# A minibinder interface on a TusD sulfurtransferase homolog

The starting design is an 88-residue minibinder that lays its first helix across the target, a homolog of the sulfurtransferase TusD from Paraphotobacterium marinum, and runs its first strand alongside the target's C-terminal strand. All structures and outcomes described here are predictions, and none rests on a binding measurement.

Target sequence: MLIVKYLLIINKASYNSQRIISSLLFAEALLKKDHIIDKVFFYADATTIANKNIYYSSDETNFLEKWVKLSKNYKFELHLCHTAASKRGIVESNTDYLDTNFILSGLSVMSESLLMVDRVVQF

Starting design: SMERLKKLGMLIAKLIFRGFDDFGDRVNIEIPNPKKRHVMVITVTVDEEDIDELKEIIEDMREDFDKLGVEVEIEKDGATFYAPTKVN

Structure prediction before any mutation:
Amino acid sequence: MLIVKYLLIINKASYNSQRIISSLLFAEALLKKDHIIDKVFFYADATTIANKNIYYSSDETNFLEKWVKLSKNYKFELHLCHTAASKRGIVESNTDYLDTNFILSGLSVMSESLLMVDRVVQF
Amino acid sequence: SMERLKKLGMLIAKLIFRGFDDFGDRVNIEIPNPKKRHVMVITVTVDEEDIDELKEIIEDMREDFDKLGVEVEIEKDGATFYAPTKVN
Repeated sequence: MLIVKYLLIINKASYNSQRIISSLLFAEALLKKDHIIDKVFFYADATTIANKNIYYSSDETNFLEKWVKLSKNYKFELHLCHTAASKRGIVESNTDYLDTNFILSGLSVMSESLLMVDRVVQF
Repeated sequence: SMERLKKLGMLIAKLIFRGFDDFGDRVNIEIPNPKKRHVMVITVTVDEEDIDELKEIIEDMREDFDKLGVEVEIEKDGATFYAPTKVN
């Protein structure tokens, strides 16, 4: 069985997006099949997932918690587009806002991953 | 070599981010098996009403595509980019 290495790119808003739910289900499924996530890259409105002050009601999926748990269990990094995050007020200097499990990065990080993975999937 | 590959990776990343900026969730970008060929194939799919804007993005980046030998095939609902990863 071939092991496939993925770059996941998420650019949809975190709040009740079917695309965000699909991204978590996809990531869980591929990891359960012993495939590898190289990185997960959040762009545009999806960068807001790293805001640790987002309220989740009891019947909602906490996307931040889910992604952080997967990242820790399976040893891959969660990256935010620095420019997109900054435009949305997500900066390293605001430790009350940015969850520290997320890394602010740019196009060069995505570029390096693009050249090393077997597949890129966008949500 | 390695410098050219880095430039190609940056150009492809720029294309992807430009697609997200302009089309949001109306764009789908796939790169199946990017490291298994001498040519990387990038498939960008948009709604048919968005094709003229995609053509504008392609023309904005045409000089960079030409410099790196990236060929573009435009269709009614998208474009396919053929980027050589090995150049002598």

Along the binder's first helix, Gly9, Met10 and Ala13 meet the target helix around Ser111. Phe17 and Phe20 reach the target's sheet, both touching its Tyr43. Further along the binder, Ile29 and Ile31 lie against target Gln122 and Val120, and a loop brings Pro34 and Lys35 to target Asp118. Each trial modifies the template, meaning the best design so far, and is compared with it.

## The end of the first helix and the loops

Trial 1 puts glutamine in place of Phe20, and the variant underperforms in silico. The phenyl ring rests against target Ile9, Asn11, Tyr43 and Gln122, whereas the glutamine variant cannot be placed reliably on the target. A polar amide is probably a poor substitute on this partly hydrophobic patch.

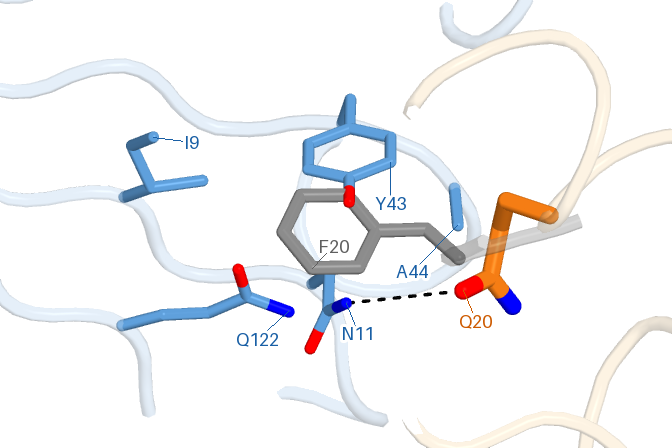
Glutamine (orange) in place of binder Phe20 (gray), with target Ile9, Asn11, Tyr43, Ala44 and Gln122 in blue. Each close-up shows one of several predicted models, with close polar atoms joined by dashes; the text follows the consensus of the predictions, so the two can differ.

In trial 2, glutamate in place of Asp25 leaves the score essentially unchanged. Both acidic side chains touch target Lys12, so the extra methylene appears to add nothing. The template keeps aspartate.

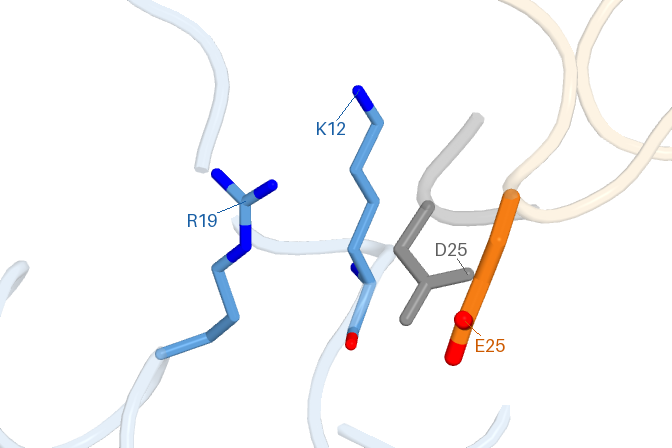
Glutamate in place of binder Asp25, with target Lys12 and Arg19.

Trial 3, alanine in place of Lys36, performs on a par with the template and is not retained. The lysine only grazes target Asp118, and alanine makes no lasting contact. Binder Lys35 gains a hydrogen bond to the backbone of target Met116, while binder Ile16, Phe17 and Asp21 lose interactions with target Met110, Phe41 and Tyr43, respectively. Lys36 itself seems dispensable.

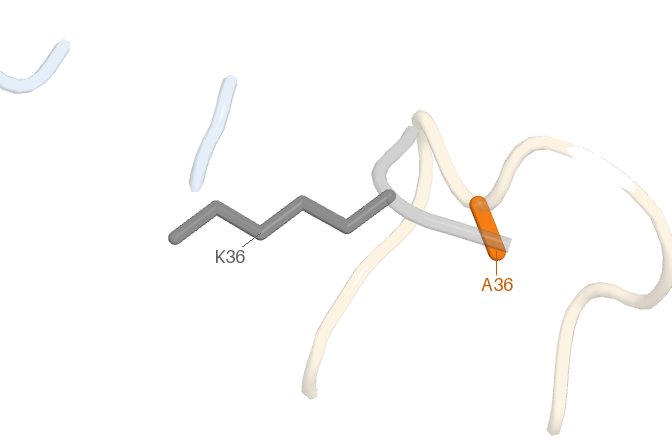
Alanine in place of binder Lys36, with the old binder laid onto the new pose and no target residue near enough to draw.

Trial 4 combines glycine in place of Leu5 with glutamine in place of Pro34 and is inferior by the score. In the template, Leu5 touches target Leu115, and Pro34 sits against target Val117, Asp118 and Arg119. The variant has no dependable pose. Glycine may loosen the helix and losing proline may loosen the loop, but the two effects cannot be separated.

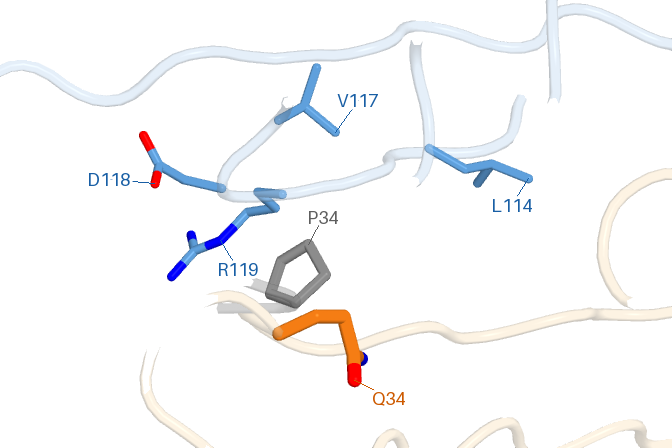
Glutamine in place of binder Pro34, with target Leu114, Val117, Asp118 and Arg119.

With tyrosine in place of Phe20, trial 5 is level with the template. The ring still meets target Ile9, Tyr43 and Gln122 but no longer Asn11, and binder Lys35 loses its salt bridge to target Asp118. The added hydroxyl appears tolerated without benefit, and phenylalanine stays.

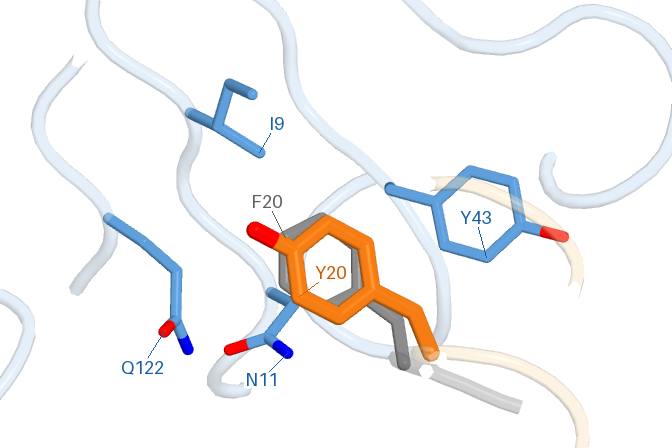
Tyrosine in place of binder Phe20, with target Ile9, Asn11, Tyr43 and Gln122.

## The helix-to-helix contact

Trial 6 introduces proline in place of Ala13 and serine in place of Asp25, and it underperforms by a wide margin. Ala13 nestles among target Leu107, Met110 and Ser111, and Asp25 touches target Lys12; the variant's position is uncertain. Proline lacks the amide hydrogen needed in mid-helix and is the likelier cause, although a contribution from serine cannot be excluded.

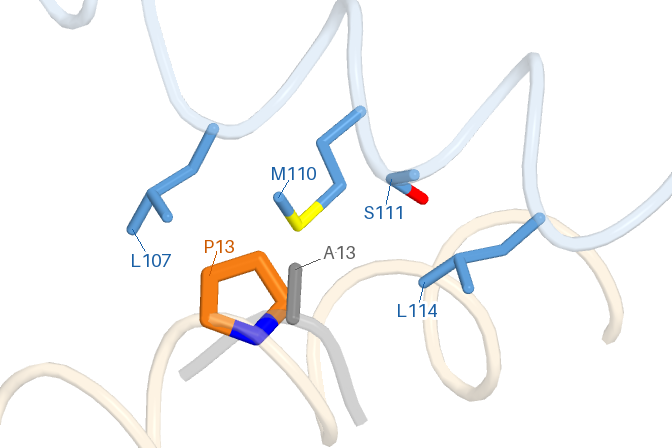
Proline in place of binder Ala13, laid onto the earlier design's pose, with target Leu107, Met110, Ser111 and Leu114.

Isoleucine in place of Gly9, in trial 7, is far inferior by the score. The glycine backbone hydrogen bonds to target Ser111, and with isoleucine no trustworthy arrangement emerges. The helices probably approach too closely here to admit a bulky, branched side chain.

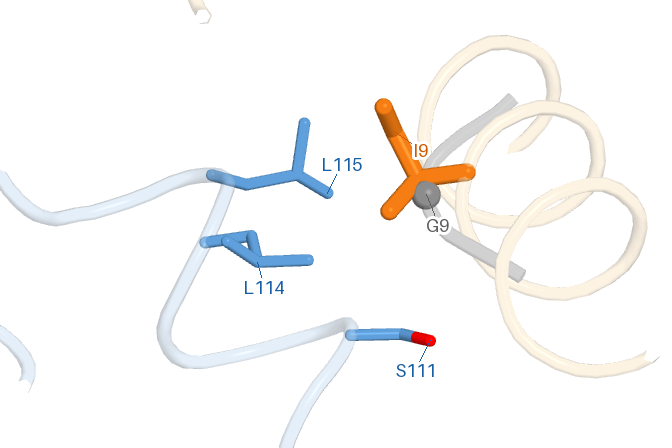
Isoleucine in place of binder Gly9, with target Ser111, Leu114 and Leu115.

## The target's sheet and its borders

In trial 8, leucine in place of Asn28 makes no appreciable difference in silico. Either residue only brushes target Gln122, which suggests little surface for a hydrophobic group to cover. The template is unchanged.

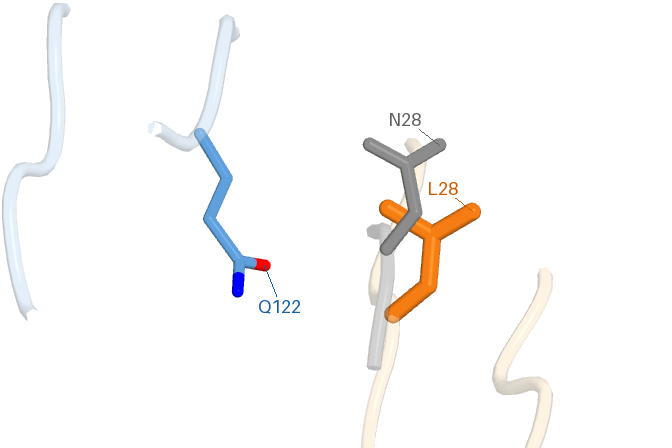
Leucine in place of binder Asn28, with target Gln122.

Trial 9, arginine in place of Lys35, scores about the same as the template. Arginine preserves the salt bridge to target Asp118 and the contact with Val117, and it also reaches target Met116, hydrogen bonding to its backbone. These additions bring no evident advantage, so lysine remains.

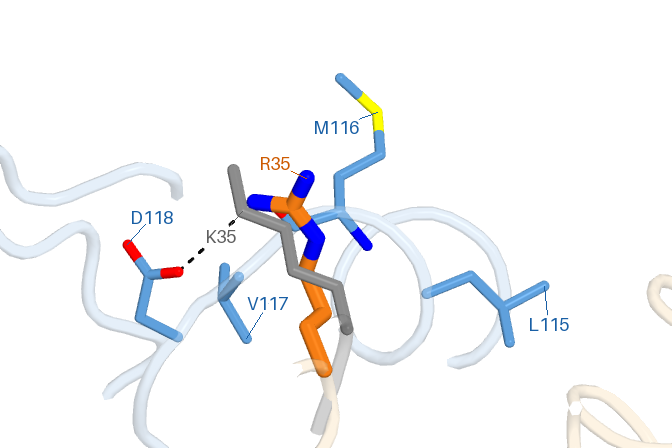
Arginine in place of binder Lys35, with target Leu115, Met116, Val117 and Asp118.

Trial 10 puts methionine in place of Phe20 and outperforms the template in silico. Methionine keeps the contacts with target Ile9, Asn11 and Tyr43 and gives up Gln122. Meanwhile, binder Met40 takes over from Ile16 against target Leu114. A flexible hydrophobic chain may fit the sheet more comfortably than a rigid ring. Met20 is carried forward.

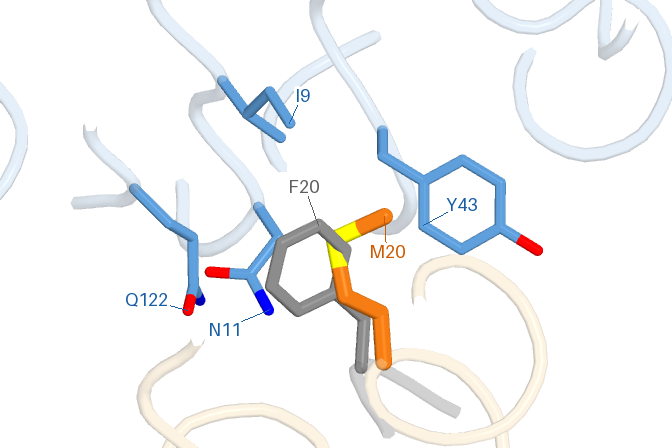
Methionine in place of binder Phe20, with target Ile9, Asn11, Tyr43 and Gln122.

Threonine in place of Ile29 and leucine in place of Ile31 make trial 11 far inferior by the score. In the template, these isoleucines hydrogen bond through their backbones to target Gln122 and Val120, respectively, and Ile31 also leans on Val120. The variant cannot be positioned with confidence. Reduced hydrophobicity at 29 or lost beta-branching at 31 could unsettle the strand, but neither is tested alone.

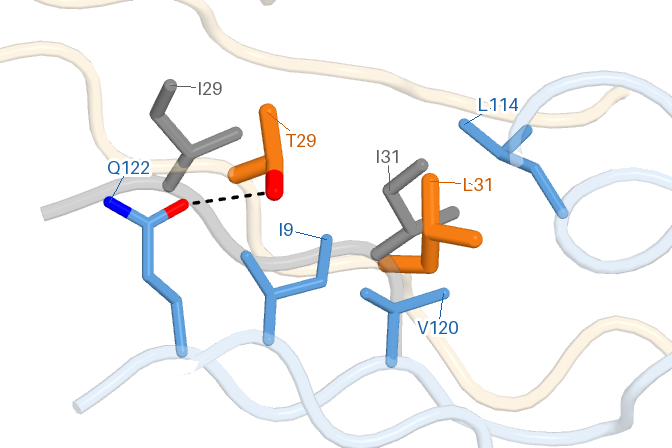
Threonine and leucine in place of binder Ile29 and Ile31, with target Ile9, Leu114, Val120 and Gln122.

Trial 12, alanine in place of Gly19, is superior by the score and becomes the template. The contacts do not explain this: neither residue consistently touches the target, and a hydrogen bond from the backbone of binder Asp25 to target Arg19 is lost. Alanine's greater helix propensity may steady the first helix.

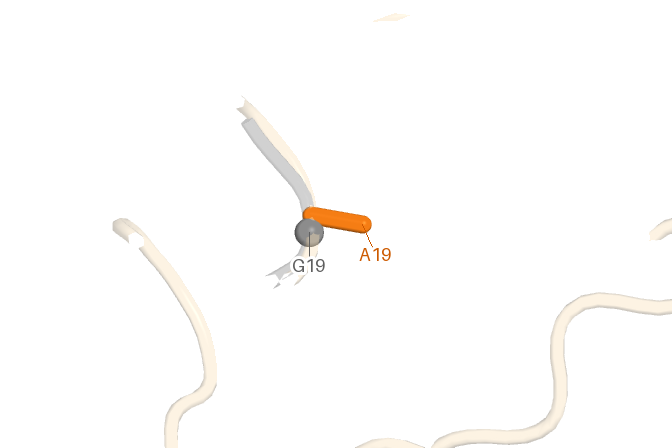
Alanine in place of binder Gly19, with no target residue near enough to draw.

With tyrosine in place of Met20, trial 13 underperforms in silico. Tyrosine retains methionine's partners and adds contact and a hydrogen bond with target Gln122. Binder Lys14 also gains target Leu107, and binder Pro34 gains target Val117 and Asp118. These gains do not account for the result, but it agrees with trials 5 and 10, where the two rings are comparable and methionine is preferred.

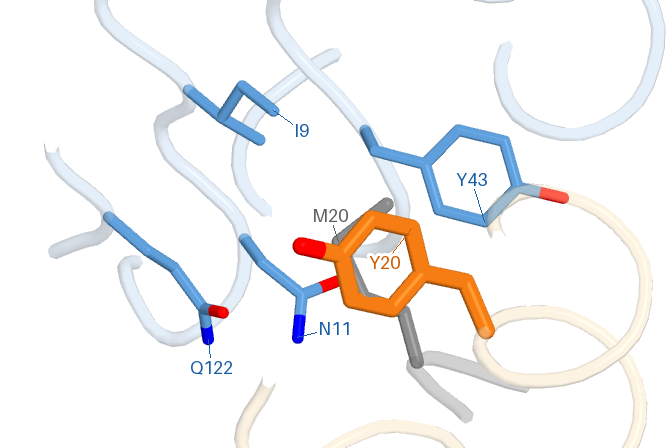
Tyrosine in place of binder Met20, with target Ile9, Asn11, Tyr43 and Gln122.

## The binder's first strand and helices

In trial 14, valine in place of Glu30 outperforms the template and is adopted. Both residues make only glancing contact with target Val120, but neighboring binder Ile29 gains a backbone-to-backbone hydrogen bond with target Gln122. Valine favors strand geometry and may thereby improve the pairing.

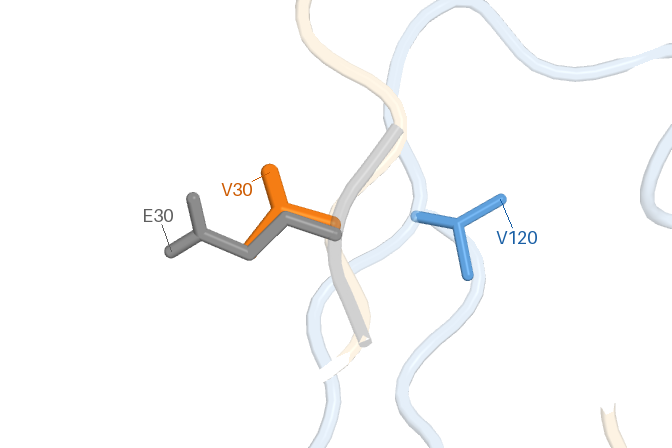
Valine in place of binder Glu30, with target Val120.

Trial 15 pairs glutamate in place of Pro32 with leucine in place of Phe65 and is far superior by the score. Where proline only skims target Asp118 and Arg119, glutamate lies against Arg119 and forms a salt bridge with it. Position 65, in the binder's second helix, has no persistent target contact before or after. Binder Lys14 and Ile16 gain target Leu107 and Ile9, respectively, while binder Leu5 loses target Leu115. Charge pairing, a more regular strand and altered internal packing may all contribute, so neither replacement can be credited alone. Both enter the template.

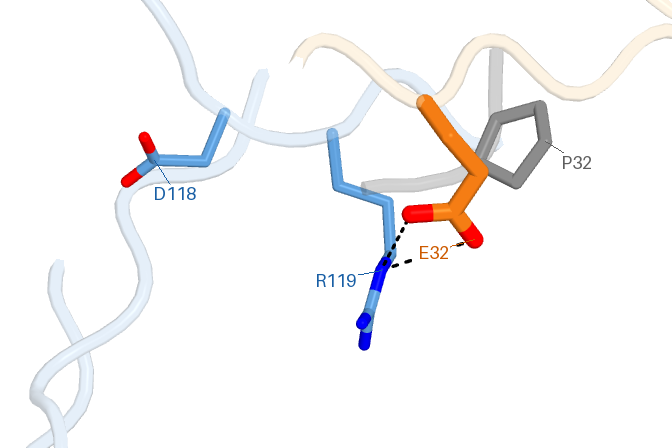
Glutamate in place of binder Pro32, with target Asp118 and Arg119.

Trial 16, with leucine in place of Ala13 and asparagine in place of Ile31, underperforms severely in silico. Leu13 touches target Met110 and Ser111 but exchanges Leu107 for Leu114. Binder Gly9 and Met10 lose their backbone hydrogen bonds to target Ser111, and binder Lys14 loses target Leu107. Asn31 keeps the interactions with target Val120, and binder Lys35 gains a salt bridge to target Asp118. The pattern suggests that leucine pries the helices apart, although a polar residue at 31 may also be costly.

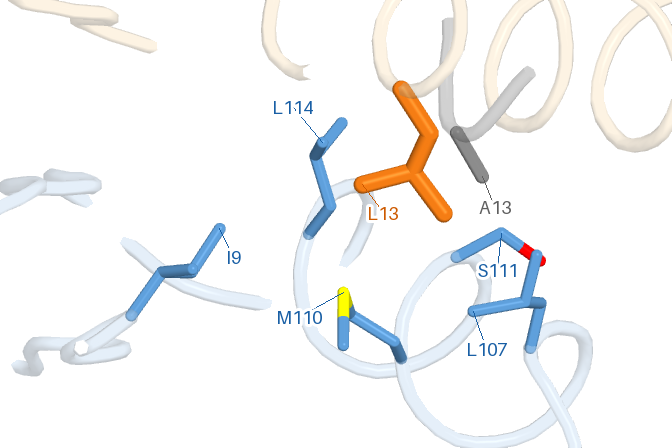
Leucine in place of binder Ala13, with target Ile9, Leu107, Met110, Ser111 and Leu114.

## The whole interface

The best design is that of trial 15, which carries Ala19, Met20, Val30, Glu32 and Leu65. It is far superior to the starting design by the score, and its interface is predicted with confidence.

Final design: SMERLKKLGMLIAKLIFRAMDDFGDRVNIVIENPKKRHVMVITVTVDEEDIDELKEIIEDMREDLDKLGVEVEIEKDGATFYAPTKVN

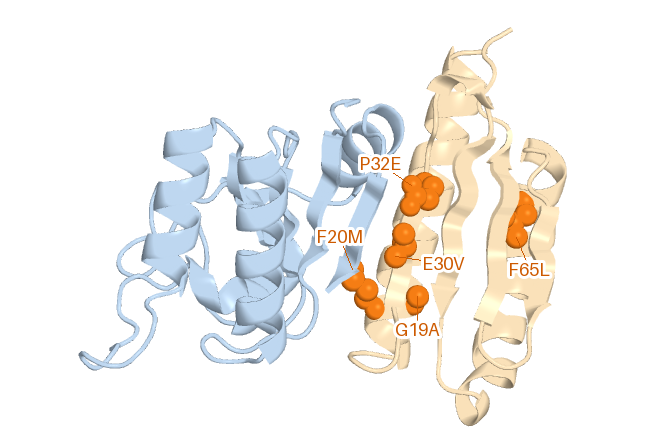
The final complex, with the target in pale blue, the binder in pale orange and the side chains that differ from the start as orange spheres.

The predictions favor a binder helix that approaches target Ser111 closely, with small residues at binder positions 9 and 13. Over the target's sheet, they favor a flexible hydrophobic side chain at binder position 20, with methionine ahead of either aromatic ring and glutamine behind. Binder Phe17 and Asp21 also engage target Tyr43, although neither is varied.

Along the target's C-terminal strand, the favored binder pairs through its backbone, with beta-branched hydrophobic residues at positions 29 to 31. Glutamate at 32 complements target Arg119, though its benefit is seen only together with Leu65. Residues that suit the local fold, such as Ala19 and Val30, help with little or no target contact, whereas the single replacements at binder positions 25, 28, 35 and 36 make little difference. The predictions argue against bulk at position 9 and, on the less direct evidence of paired replacements, against proline or a large side chain at 13, polar residues at 29 and 31, and giving up Leu5 and Pro34 together.